# Nanobody variants against a helical face of a DUF1476 protein

The binder, a 115-residue nanobody, covered a mostly helical surface of a DUF1476 domain-containing protein from Rhodobacterales. Aromatic and aliphatic side chains made up much of this surface, alongside arginines and glutamates.

Target sequence: MTTFDDREAAYEAKFVHDAEMEFLAQASRNKHIAFWAAALLGMTAEEAVRYAKDIIRVDLEEGGEKAVLAKLMADLKGERTEERVRQLMGEFLVEARERASKGEIRSML

Starting nanobody: QLQLVESGGGLVQAGGSMRLSCAASRNIRIDIMGWHRQAPGKQRELVAKIEGTDTEYADSVKGRFTISRDNTKNTVYLQMNSLKVEDTAVYYCAAKSAYNGGSYWGQGTQVTVSS

Computed backbone of the complex, before any changes:
């Protein structure tokens, strides 16, 4: 029989796990949208890795998803619409959440 | 990793048509897919590229070539019409991966346009 303390501990462990999975999913989404944008901009592989790190930094330090979108729109200079970028960011996040729930994401990069 | 295999090349008379195919080893829905060509003694040049529904063409092929893809078959096509002798080249399928930023190339297929 689970005591009240055992149930509360299990609930708290689930919250931490879910938060970690969402964090990994958002980092993965940021990586993929960055590589997508880098490809459109003609970056080398090394430049694309640096760009992906910068996008992740923007997410963590400058205002999350909104800041990432603003940077992408500025960098793309009208190559794609905001609607297209939002759509891809959403698709990448859905895919990342599925992979995170299966334990398939091991690091942000 | 992404493997790309071109097919459909060969000999064709000037004014004729030919369709190239590029089969990919995984889903390519979000990648930048393209065709490049290299004529003897020349540098490899971009012919056409596609991302989503957006396409771009080299000036020398506009109106004659059409790039397209079928995401359900993981395949990219290049329809080449009104072929000219100067279109003779090895044609390469290329991808820029949205998953890792890498560039991937097929082995190439020869297109020879005779007068």
């Amino acid at each position: 029989m689970t005591t009240f303390d055992d149930r509360e501990a299990a609930y708290e462990a689930k919250f931490v796990h879910d938060a970690e999975m969402e964090f990994l999913a958002q980092a993965s989404r940021n990586k993929h949208i960055a590589f997508w944008a880098a490809a459109l901009l003609g970056m080398t592989a090394e430049e694309a890795v640096r760009y992906a790190k910068d996008i992740i930094r923007v997410d963590l330090e400058e205002g999350g998803e909104k800041a990432v979108l603003a940077k992408l729109m500025a960098d793309l200079k009208g190559e794609r619409t905001e609607e297209r970028v939002r759509q891809l960011m959403g698709e990448f996040l859905v895919e990342a959440r599925e992979r995170a729930s299966k334990g398939e994401i091991r690091s942000m990069l | 990793q992404l493997q790309l295999v071109e097919s459909g090349g060969g000999l064709v008379q000037a004014g004729g048509s030919m369709r190239l195919s590029c089969a990919a080893s995984r889903n390519i829905r979000i990648d930048i897919m393209g065709w490049h060509r290299q004529a003897p003694g020349k540098q490899r040049e971009l012919v056409a590229k596609i991302e989503g529904t957006d396409t771009e063409y080299a000036d020398s092929v506009k109106g004659r070539f059409t790039i397209s893809r079928d995401n359900t078959k993981n395949t990219v096509y290049l329809q080449m019409n009104s072929l000219k002798v100067e279109d003779t080249a090895v044609y390469y399928c290329a991808a820029k991966s949205a998953y890792n930023g890498g560039s991937y190339w097929g082995q190439g297929t020869q297109v020879t346009v005779s007068s």

All structures and outcomes were computed, and none was confirmed by experiment. Numbering is sequential along each chain and follows no antibody convention. Each variant was made from the current lead, the best design up to that point, and compared with it.

## CDR1 and the target's glutamates

The first variant combined the swaps R29Y/N100Y. Binder R29 had formed salt bridges with target E91 and E95, while N100 in CDR3 only grazed target F35. Set against the starting design, the variant was a far weaker predicted binder. It could not be placed reliably on the target. Lost charge pairing may have contributed, but neither swap was tested alone.

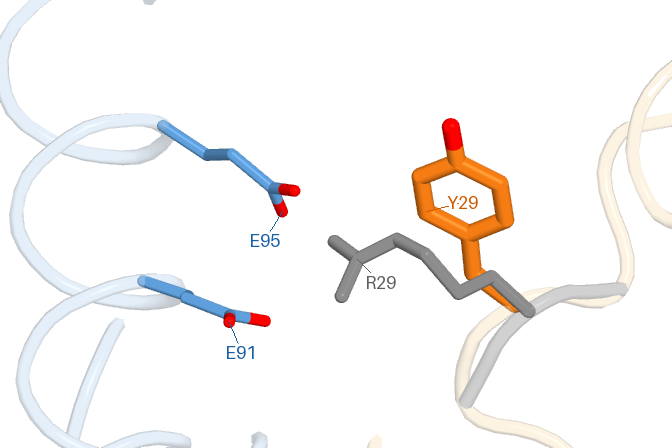
R29Y overlaid on the earlier pose near target E91 and E95, with the old side chain gray, the new one orange and target residues blue. The close-ups each come from a single predicted structure, whose polar contacts are dashed; some don't hold up in repeat predictions, and the text doesn't count them.

I30L altered a binder residue that rested against target F92. Versus the current lead, it was predicted to bind about equally well, and the starting design was retained. Leucine kept the F92 contact, as might be expected of an equally sized hydrophobic side chain, while CDR3 gained some contacts and lost others.

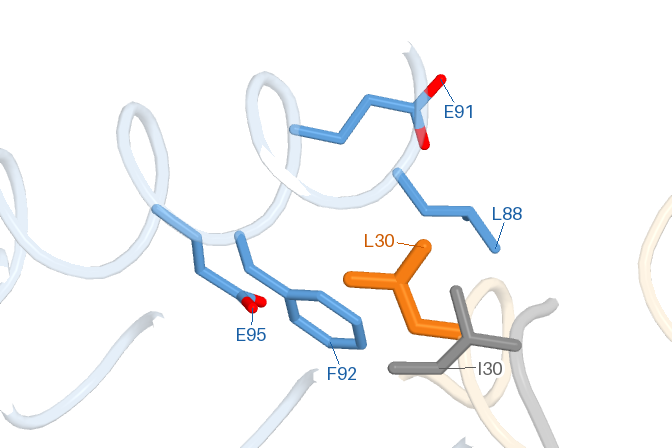
I30L with target L88, E91, F92 and E95.

## CDR3 and the alanine-rich patch

N100D/G101H changed two residues at the binder's fringe: both brushed target F35, and G101 also skimmed A45 and A48. This variant was expected to bind more avidly and became the current lead. D100 remained marginal, but H101 lay against target F35, A38, A39 and A48 and hydrogen-bonded to the M43 backbone, a bond that binder K96 gave up. Binder I30 also gained contact with target L88, as did A98 and Y99 with target F92. Histidine plausibly covered surface that glycine had left bare, although the swaps were not separated.

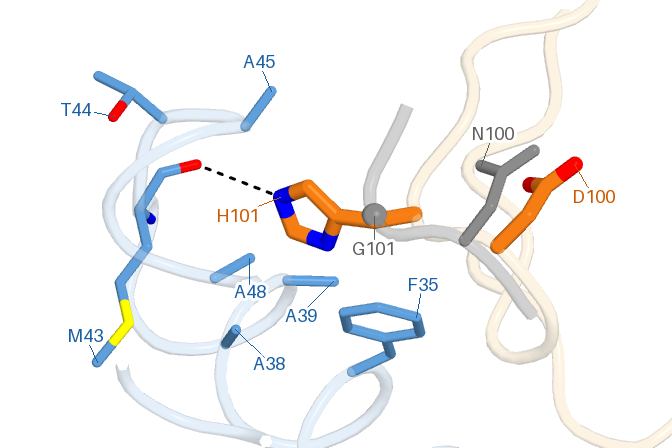
N100D/G101H with target F35, A38, A39, M43 and A48.

H101M replaced that histidine, with its packing and its backbone hydrogen bond. The modelled interface became neither appreciably stronger nor weaker, so H101 stayed. Methionine lacked the hydrogen bond but covered the same patch plus target A45, suggesting that coverage mattered more than this polar contact.

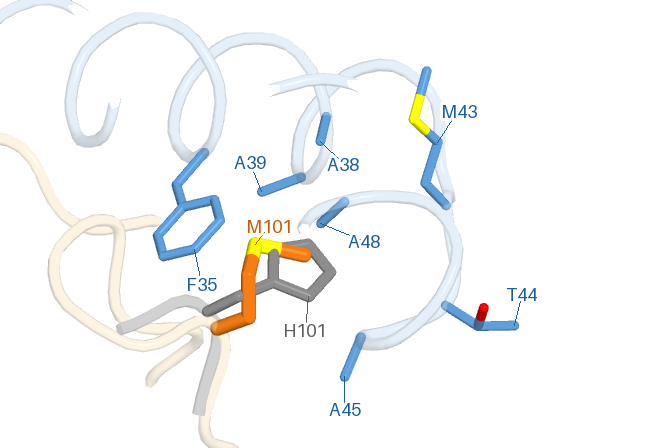
H101M with target F35, A38, A39, M43, A45 and A48.

## The hydrophobic center and its charged borders

In I32N/Y99S, binder I32 had packed against target A39 and L40. Binder Y99 had touched target H32, F92 and E95, hydrogen-bonding to the last. The pair was predicted to be strongly detrimental to binding. The nanobody adopted a different pose, with N32 hydrogen-bonded to target R80 and S99 making no lasting contact. The small polar replacements probably supplied too little hydrophobic surface to hold the original arrangement.

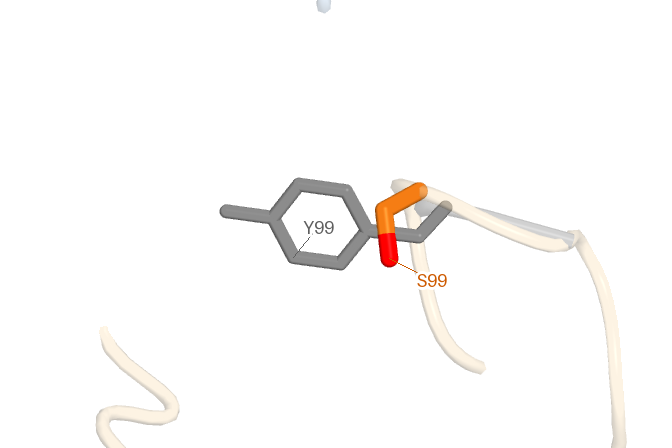
Y99S with the old binder overlaid on the new pose and no target residue near enough to draw.

R29Y/D100G replaced the binder arginine, now paired with target E91 alone, and the aspartate that grazed target F35. The computed change in binding was a large decrease, and no dependable pose emerged. Both variants containing R29Y had thus fared badly, which cast suspicion on that swap without isolating it.

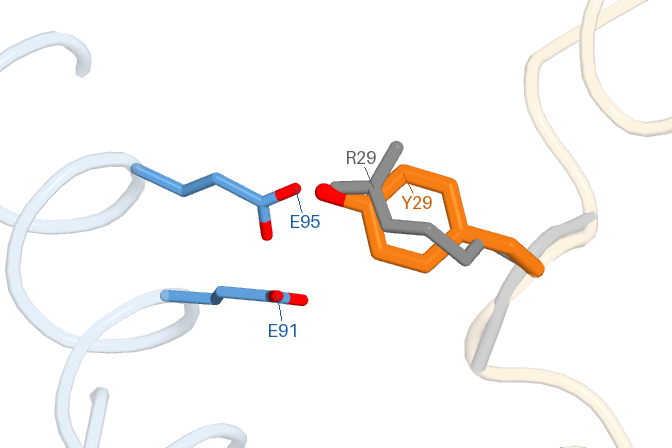
R29Y overlaid on the earlier pose near target E91 and E95.

R29K/E51W altered the same arginine together with CDR2 residue E51, which had packed against target W36 and L40, hydrogen-bonded to W36 and formed salt bridges with R80 and R84. Set against the current lead, this was a much weaker binder in the prediction. Its placement was uncertain. Because lysine preserved the positive charge, the bulky, uncharged tryptophan was the likelier cause.

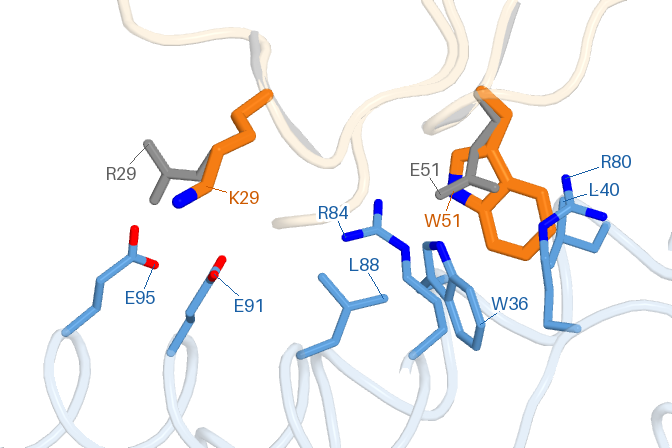
R29K/E51W overlaid on the earlier pose with target W36, L40, R80, R84, E91 and E95.

A98Q/Y99M changed adjacent CDR3 residues, with A98 lying against target W36 and F92, and Y99 against target H32, F92 and E95. Versus the current lead, the variant was predicted to bind far worse. No reliable contacts could be assigned. Glutamine may have crowded an aromatic site, or methionine may have been a poor substitute for a flat ring.

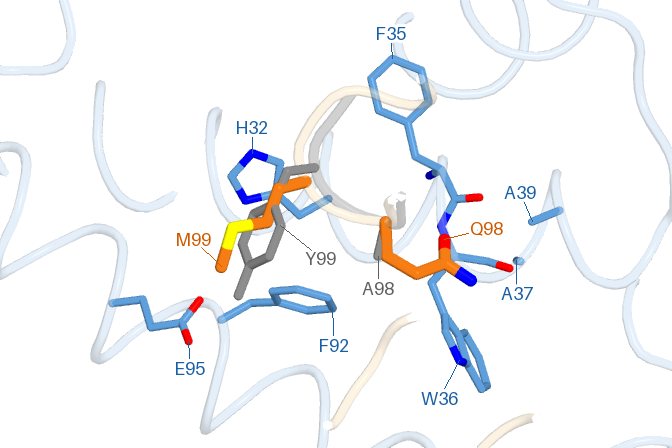
A98Q/Y99M overlaid on the earlier pose with target H32, F35, W36, F92 and E95.

I30Y replaced the binder isoleucine that touched target L88 and F92. The resulting nanobody was expected to bind more avidly than the current lead, and Y30 was carried forward with D100 and H101. Tyrosine kept both contacts and added packing and a hydrogen bond to target E91, although binder A98 and Y99 lost touch with F92. A ring tipped with a hydroxyl appeared to suit this boundary between nonpolar and acidic surface, where leucine had offered no advantage.

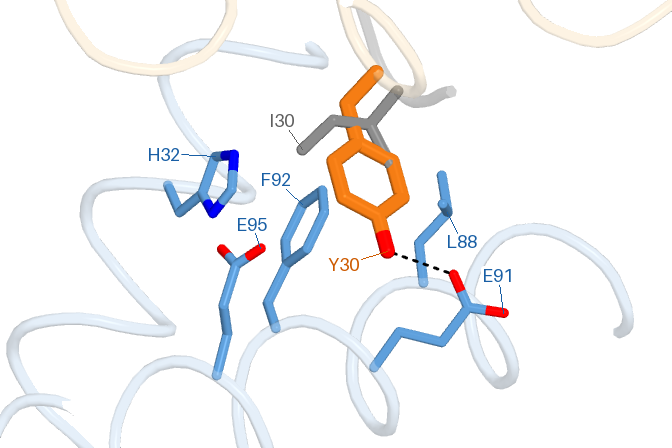
I30Y with target H32, L88, E91, F92 and E95.

## The target's arginines and the surface around L40

D54N altered a CDR2 aspartate that lay against target R80 and formed a salt bridge with it. The modelled interface stayed about as strong, and D54 was retained. Asparagine kept the packing without the salt bridge, so this charge pair seemed dispensable.

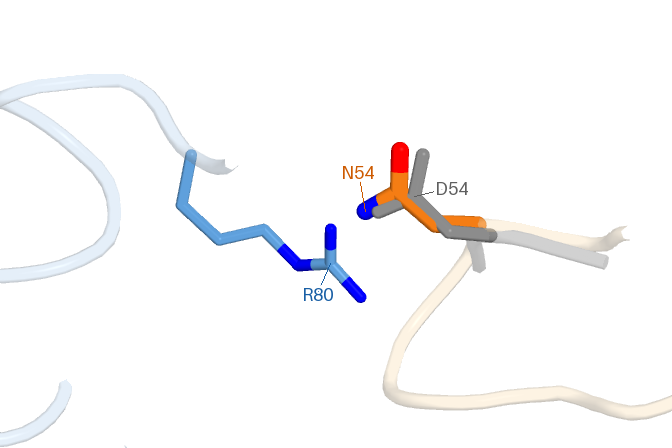
D54N with target R80.

E51I replaced the binder glutamate that engaged target W36, L40, R80 and R84. This single swap was predicted to be highly detrimental, and it left no trustworthy pose. Isoleucine can neither pair with arginine nor accept a side-chain hydrogen bond from tryptophan, which suggested that polar contacts mattered much more here than at binder position 54.

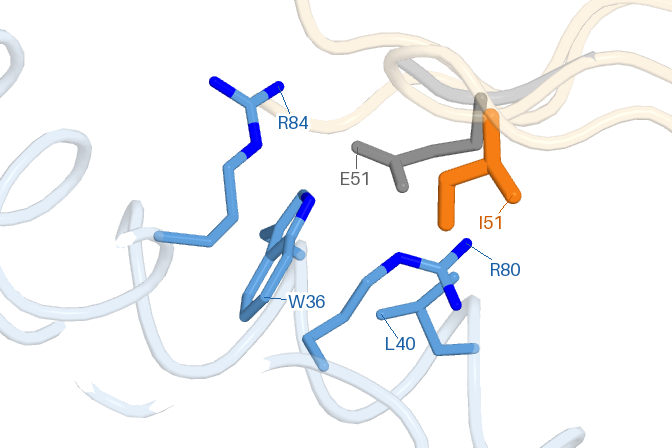
E51I overlaid on the earlier pose with target W36, L40, R80 and R84.

I32L/Y99R changed the binder isoleucine resting on target A39 and L40, and the tyrosine that touched target H32 and hydrogen-bonded to E95. Computed binding decreased sharply. Without a settled pose, the contacts could not show which swap was responsible.

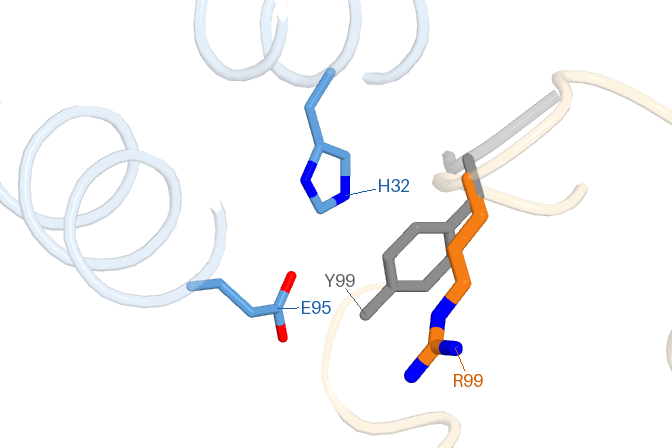
Y99R overlaid on the earlier pose with target H32 and E95.

I32L/D54N combined the same change beside target A39 and L40 with removal of the charge that binder D54 presented to target R80. Set against the current lead, it was a far weaker predicted binder and had no well-defined placement. Since D54N alone had been tolerated, I32L was the probable cause. The site may have required the branching pattern of isoleucine as well as its hydrophobicity.

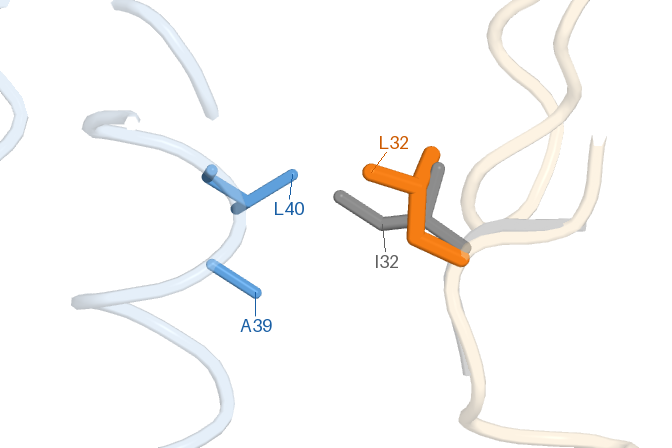
I32L overlaid on the earlier pose with target A39 and L40.

E51I/H101W replaced the binder glutamate paired with target R80 and R84, and the histidine covering the alanine-rich patch. Versus the current lead, it bound far worse in the prediction, again without a reliable pose. E51I alone had produced a large loss, so little could be inferred about tryptophan at position 101.

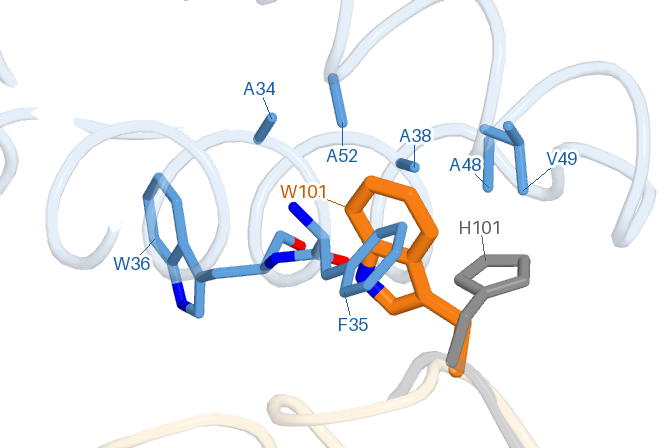
H101W overlaid on the earlier pose with target F35, W36, A38 and A48.

## CDR3 and the target's aromatic residues

In A98P/Y99W, binder A98 had rested on target W36, while Y99 had contacted target H32 and E95. The variant was expected to bind more avidly and became the current lead. P98 kept the W36 contact, and W99 packed against target H32 and F92 without the hydrogen bond to E95. Proline may have stiffened the loop while the larger ring spanned more aromatic surface.

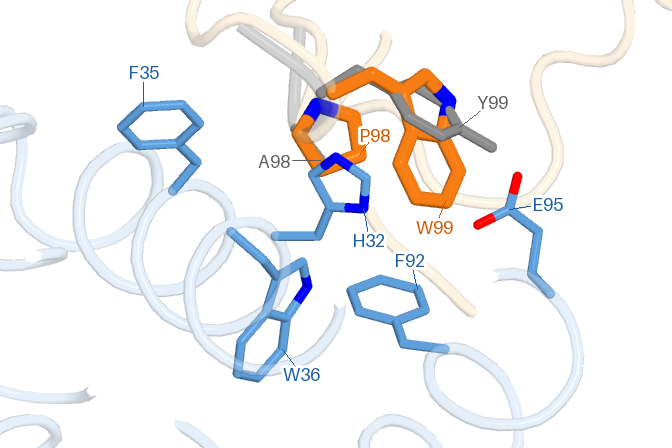
A98P/Y99W with target H32, F35, W36, F92 and E95.

T55A/P98A changed a CDR2 threonine with no persistent target contact and the binder proline lying on target W36. Under these swaps the modelled interface became weaker, and neither was kept. A55 made no stable contact, A98 still touched target W36, and W99 gained contact with target E95, so the contacts did not explain the decline. A loss of loop rigidity was possible, but an effect of T55A could not be excluded.

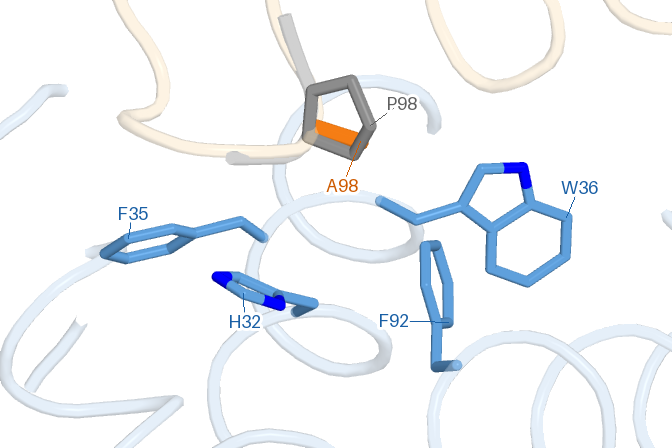
P98A with target H32, F35, W36 and F92.

## The whole interface

The best design overall carried I30Y/A98P/Y99W/N100D/G101H. It had a confidently modelled interface and was predicted to bind far better than the starting nanobody.

Final nanobody: QLQLVESGGGLVQAGGSMRLSCAASRNIRYDIMGWHRQAPGKQRELVAKIEGTDTEYADSVKGRFTISRDNTKNTVYLQMNSLKVEDTAVYYCAAKSPWDHGSYWGQGTQVTVSS

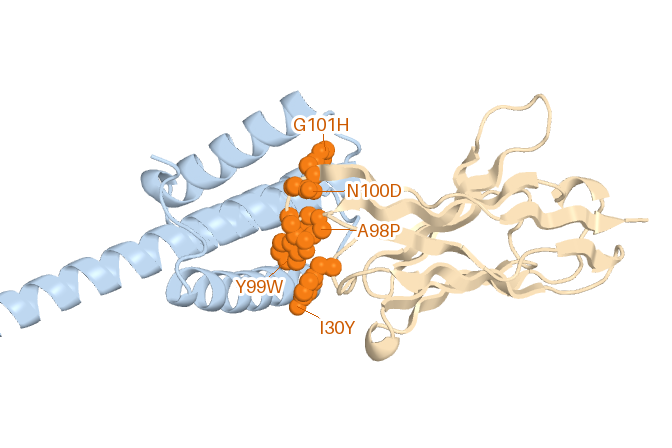
The final complex, with the target pale blue, the binder pale orange and side chains that differ from the start as orange spheres.

The predictions favored a binder that covered the target's hydrophobic surface and complemented its charged borders. The clearest preferences were glutamate at binder position 51, facing target W36, R80 and R84, and isoleucine at 32, against target A39 and L40. Tyrosine at 30 suited target L88, E91 and F92, while either histidine or methionine at 101 covered the patch around target F35. Proline at 98 and tryptophan at 99 were favored as a pair against target W36, H32 and F92. Binder position 54 accepted aspartate or asparagine.

The predictions argued against hydrophobic replacements for binder E51. On the less direct evidence of paired swaps, they also disfavored tyrosine at 29, leucine or asparagine at 32, and nonaromatic side chains at 99.